The target is a bacterial DUF1272 domain-containing protein.

Target sequence: MKKKISLQLLTQIGMLEIRPTCEHCNKALPYNSKEAMICTFECTFCKDCVDYVLQLVCPNCGGDFQPRPIRPSHLLSKYPVSAKTVYKPVNVEAHLKSINKT

Starting antibody Fv, numbered sequentially along each chain: VH: EVQLVQSGAEVKKPGSSVKVSCKASGGNFRDGHTSWVRQAPGQGLEWMGVIILNVDYTNYAQKFQGRVTITADESTSTAYMELSSLRSEDTAVYYCARPEDGDTTTRYWGQGTLVTVSS VL: NFMLTQPHSVSESPGKTVTISCTRSSGDIDSDRLQWYQQRPGSAPTTVIYEGDKRFSGVPDRFSGSIDSSSNSASLTISGLKTEDEADYYCQSLDHSTRDHVFGGGTKLTVL

All structures and binding outcomes here are model predictions, not measurements.

Round 1 applies heavy-chain H33Y + light-chain H96V to the starting design, which is the first template. Predicted affinity falls. In the template, heavy-chain H33 only grazes target D48, while light-chain H96 lies against target L56 and makes a backbone hydrogen bond to target Q55. The variant cannot be placed reliably on the target, and the loss cannot be assigned to either edit alone. Neither is kept.

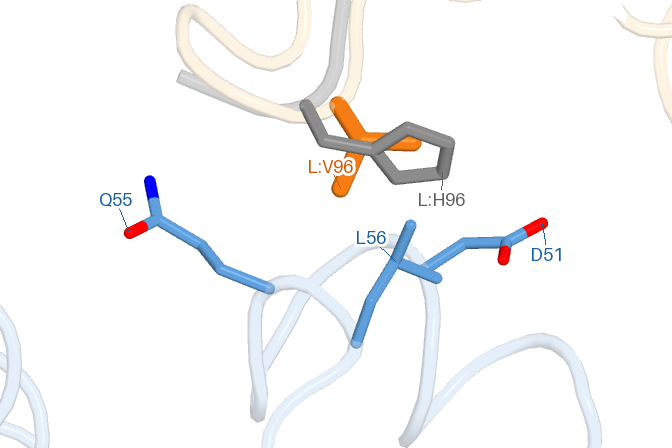
Light-chain H96V near target D51, Q55 and L56, with the old side chain in gray, the new one in orange and target residues in blue. These views use one predicted model apiece and draw its polar contacts as dashes; the description keeps to bonds found in a majority of the models.

Round 2 tries heavy-chain G102D, which is computed to be unfavorable. This CDR-H3 glycine sits just within reach of target K34 and E35. The variant has no dependable pose, but an aspartate could plausibly be repelled by target E35 or restrict a loop that relies on glycine's flexibility. The glycine stays.

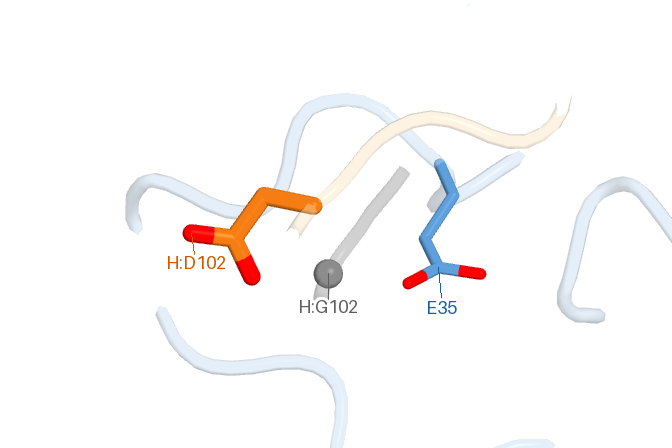
Heavy-chain G102D beside target E35.

In round 3 the edit is heavy-chain N54D, and the design is predicted to bind far more weakly. The asparagine, in CDR-H2, brushes target C25 and K27, and no trustworthy complex emerges with aspartate. Because the two side chains are nearly the same size, the new negative charge is the likely cause. The old contacts do not explain this, since a nearby lysine might be expected to welcome an acid. The template is unchanged.

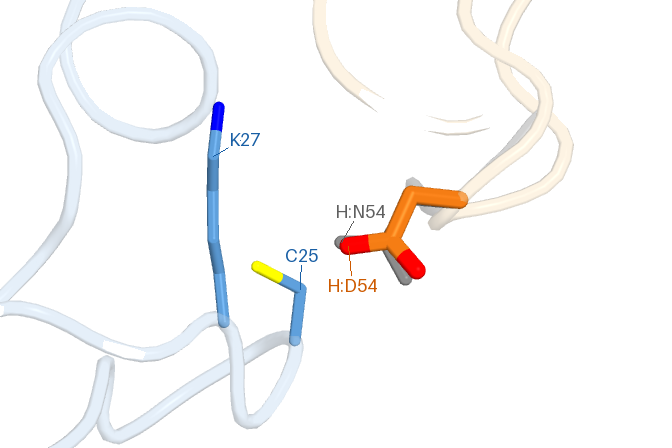
Heavy-chain N54D, laid onto the template's pose, with target C25 and K27.

Round 4 makes light-chain D32S, and predicted affinity holds about steady. Both the old and the new CDR-L1 residue form a backbone hydrogen bond to target K47. The bond survives the change of side chain, which suggests that the aspartate's charge contributes little. The edit is not carried forward.

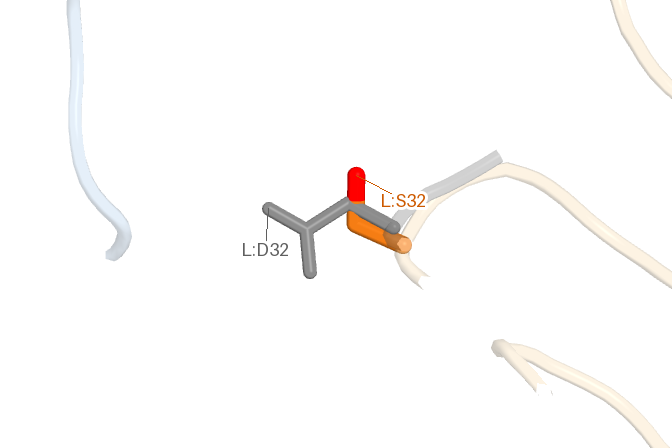
Light-chain D32S, with no target residue near enough to be drawn.

Round 5 tests heavy-chain N54Y. The modelled interaction is about as strong as before. Where asparagine made only glancing contact, tyrosine rests against target C25, K27 and D48 and hydrogen-bonds to that aspartate. Elsewhere, heavy-chain T104 gains contact with target E35, while light-chain R99 loses contact with target Q55, so gains and losses may cancel. Having target D48 within reach also suggests charge repulsion as a reason for round 3. The template keeps its asparagine.

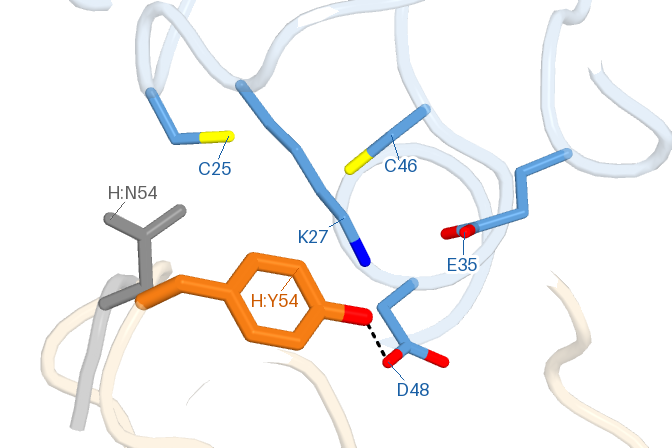
Heavy-chain N54Y among target C25, K27, E35, C46 and D48.

Round 6 combines heavy-chain Y57F + T104Y, a pair the calculation neither favors nor disfavors. In CDR-H2, phenylalanine meets target Y52 just as tyrosine did. In CDR-H3, the new tyrosine keeps threonine's contact with target K47 but trades target D48 for E35, and heavy-chain H33 gains a hydrogen bond to target D48. Both edits may be neutral, or one may offset the other. Neither is adopted.

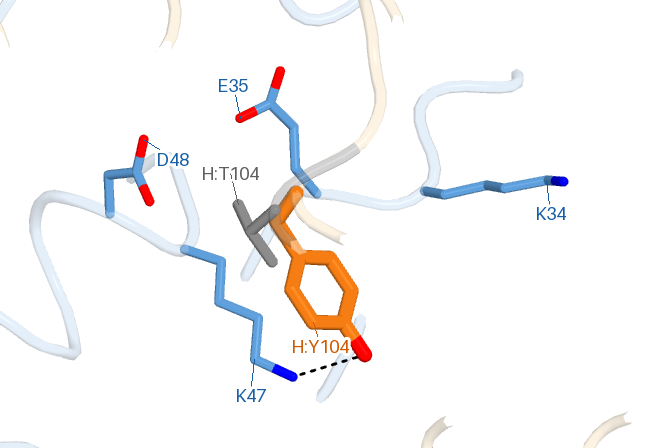
Heavy-chain T104Y with target K34, E35, K47 and D48.

Round 7 introduces light-chain H96T, and the design is predicted to bind about as tightly as the template. Threonine preserves this CDR-L3 position's backbone hydrogen bond to target Q55 and its contact with target L56, although light-chain R99 no longer leans on target Q55. The histidine ring therefore seems dispensable in this setting, but with nothing gained it remains.

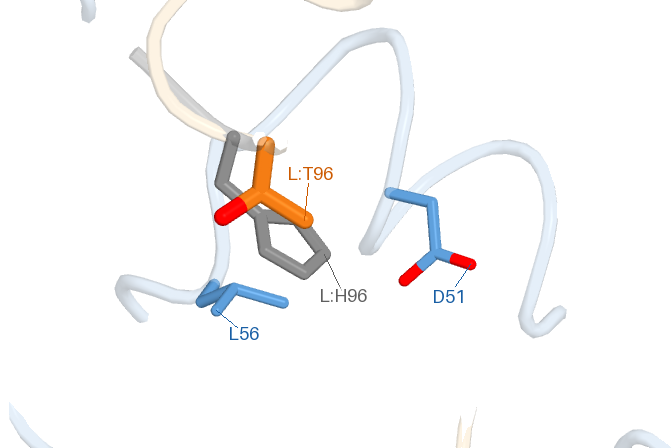
Light-chain H96T next to target D51 and L56.

In round 8 the edit is light-chain H96N. The modelled interaction gets weaker, and the pose is too uncertain to show what becomes of the contacts with target Q55 and L56. Size alone is an unlikely explanation, given that threonine is tolerated. A polar amide may be a poorer partner for the target's leucine than a histidine ring or a threonine methyl group. The edit is dropped.

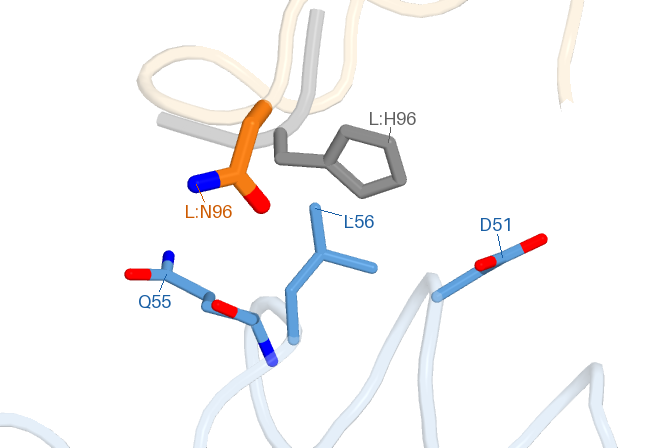
Light-chain H96N with target D51, Q55 and L56.

Round 9 pairs heavy-chain N54W + light-chain H96N, and predicted affinity falls sharply. The edits alter both the faint contact with target C25 and K27 and the contact with target Q55 and L56, and no reliable pose results. The drop exceeds that of light-chain H96N alone, so tryptophan appears to add a penalty of its own. Its double ring may be too bulky for a space that accepts tyrosine. The template stands.

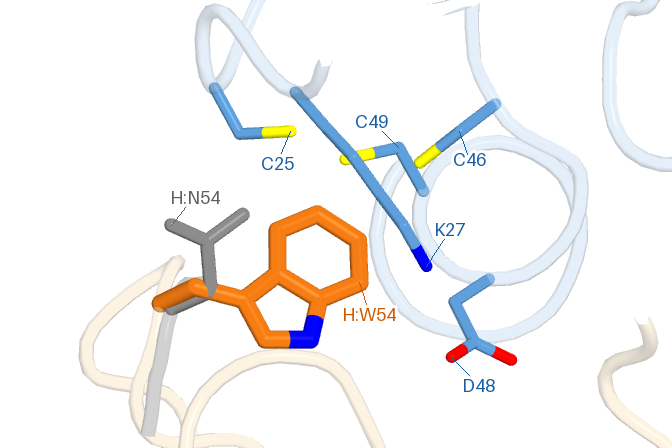
Heavy-chain N54W among target C25, K27, C46, D48 and C49.

Round 10 tries heavy-chain H33N + light-chain R33Q, which is strongly disfavored by the calculation. In the template, light-chain R33 lies against target K47 and D51, forming a salt bridge with the aspartate despite the lysine's like charge. Glutamine would relieve that repulsion but give up the salt bridge, which may be the greater cost. However, the variant's placement is uncertain, and the heavy-chain edit near target D48 could also be responsible. Both are discarded.

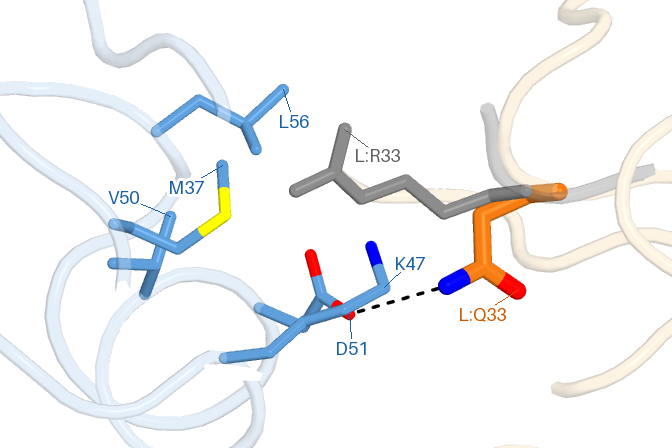
Light-chain R33Q with target M37, K47, V50, D51 and L56.

Round 11 makes heavy-chain V55I + Y57F, and the design is predicted to bind far more tightly. Valine touched target C25 and C49, while isoleucine, larger by one carbon, also reaches target D48 and V53. Phenylalanine keeps the contact with target Y52 while shedding a hydroxyl. A reasonable inference is that a more hydrophobic CDR-H2 fits this largely nonpolar patch better. Heavy-chain Y57F brought no gain with a different partner in round 6, but neither edit is tested alone, so the credit belongs to the pair. This variant becomes the template.

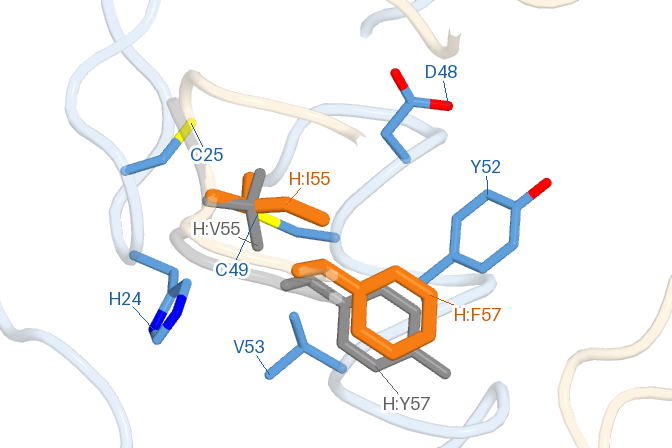
Heavy-chain V55I + Y57F with target H24, C25, D48, C49, Y52 and V53.

Round 12 applies heavy-chain F57Y + light-chain H96S. The modelled interaction gets much weaker. The restored tyrosine still touches target Y52. In the current template, light-chain H96 contacts and hydrogen-bonds to target D51, in addition to engaging target Q55 and L56. Serine retains only the contact with target L56, and light-chain L94 also loses touch with target Y52. These changes point to a loosened CDR-L3, though a cost from the returning hydroxyl cannot be excluded. Neither edit is kept.

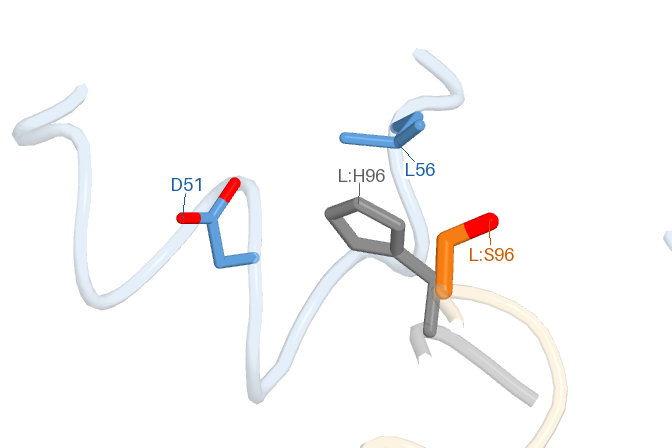
Light-chain H96S beside target D51 and L56.

In round 13 the edit is heavy-chain D103L, and predicted affinity rises. The CDR-H3 aspartate skimmed target E35, another acid, whereas leucine settles against target K34. The edit probably removes a repulsion and offers a nonpolar surface to the lysine's hydrocarbon stem, a reading consistent with the penalty for adding an acid next door in round 2. Heavy-chain I52 loses contact with target D48, but the balance is positive, and the leucine joins the template.

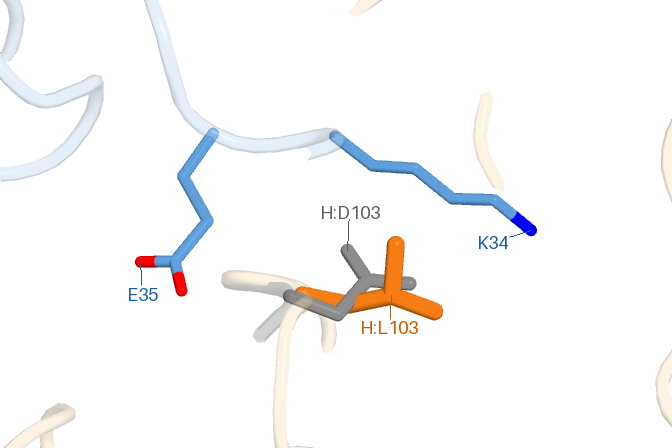
Heavy-chain D103L with target K34 and E35.

Round 14 tests heavy-chain I55V + light-chain H96T, which is computed to be roughly neutral. In this template isoleucine touches target C25, D48 and V53, while valine touches target D48 and C49. Threonine stays against target D51 and L56 but lacks histidine's hydrogen bonds to target D51 and Q55. Heavy-chain T104 gains contact with target D48, though the contacts do not fully explain why so little changes. Neither the isoleucine nor those hydrogen bonds appear indispensable here, which cautions against reading rounds 11 and 12 as single-residue effects. The template is retained.

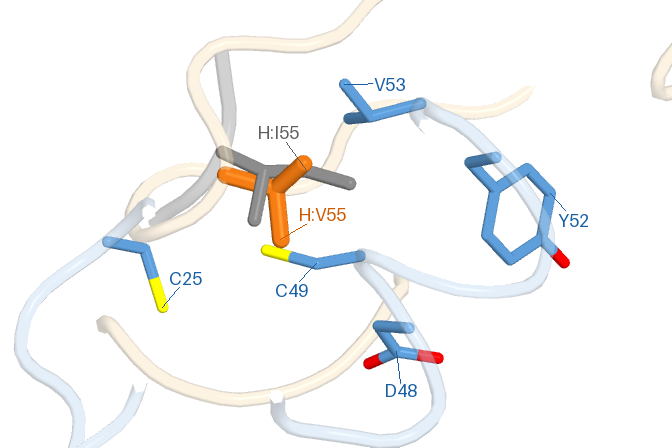
Heavy-chain I55V among target C25, D48, C49, Y52 and V53.

Round 15 combines heavy-chain D31E + light-chain D100T, and the pair is favored by the calculation. In CDR-H1, glutamate stays against target K27 but lacks the salt bridge that aspartate makes to it in the template. Light-chain position 100, in CDR-L3, has no lasting contact with the target before or after. Heavy-chain I52 and T104 gain contact with target D48, while light-chain R33 and H96 lose close packing against target D51. These shifts give no clear reason for the gain. Removing a negative charge may help indirectly, but the two effects cannot be separated. Both edits are carried forward.

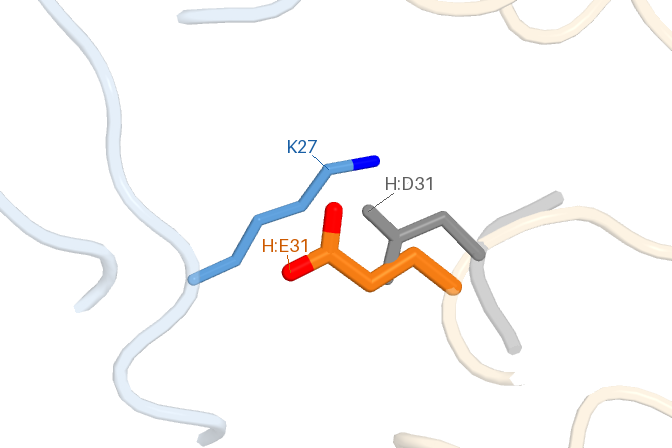
Heavy-chain D31E beside target K27.

The best design overall carries heavy-chain D31E + V55I + Y57F + D103L and light-chain D100T. It is predicted to bind far more tightly than the starting design, and its interface is modelled with confidence.

Final sequence: VH: EVQLVQSGAEVKKPGSSVKVSCKASGGNFREGHTSWVRQAPGQGLEWMGVIILNIDFTNYAQKFQGRVTITADESTSTAYMELSSLRSEDTAVYYCARPEDGLTTTRYWGQGTLVTVSS VL: NFMLTQPHSVSESPGKTVTISCTRSSGDIDSDRLQWYQQRPGSAPTTVIYEGDKRFSGVPDRFSGSIDSSSNSASLTISGLKTEDEADYYCQSLDHSTRTHVFGGGTKLTVL

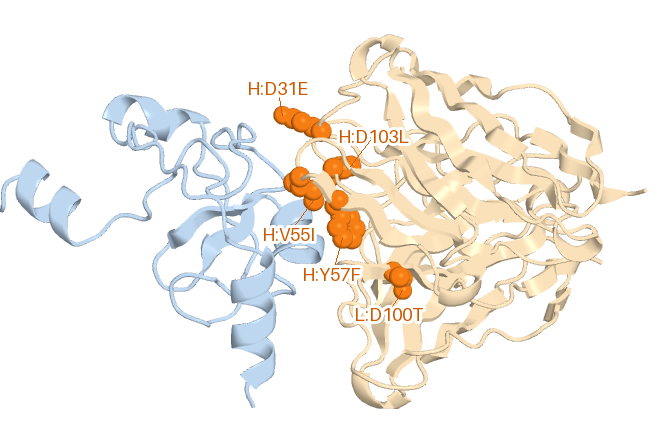
The whole final complex, with the target in pale blue, the binder in pale orange and the side chains that differ from the start as orange spheres.

Against this target, the predictions favor a hydrophobic CDR-H2 covering target C25, D48, Y52 and V53, with branched aliphatic side chains at heavy-chain 52 and 55 and an aromatic ring at heavy-chain 57. The largest gain comes from heavy-chain I55 and F57 together, although valine can also serve at the former position. In CDR-H3 they favor leucine at heavy-chain 103 against target K34, with heavy-chain T104 lying on target K47 and D48. Heavy-chain E31 meets target K27.

The light chain supplies the polar side of the modelled interface. Light-chain E51 and R33 form salt bridges with target K47 and D51, respectively. Backbone hydrogen bonds link light-chain D32 to target K47, and light-chain H96 and S97 to target Q55, while light-chain L94, R99 and H101 gather around target Y52. Many of these residues are never varied, so their importance is inferred from the structure alone. At light-chain 96, histidine or threonine suits the contact with target L56.

The predictions disfavor aspartate at heavy-chain 54, 102 and 103, asparagine at light-chain 96, and probably tryptophan at heavy-chain 54. On the less certain evidence of paired edits, they also argue against valine or serine at light-chain 96, and against replacing light-chain R33 or heavy-chain H33.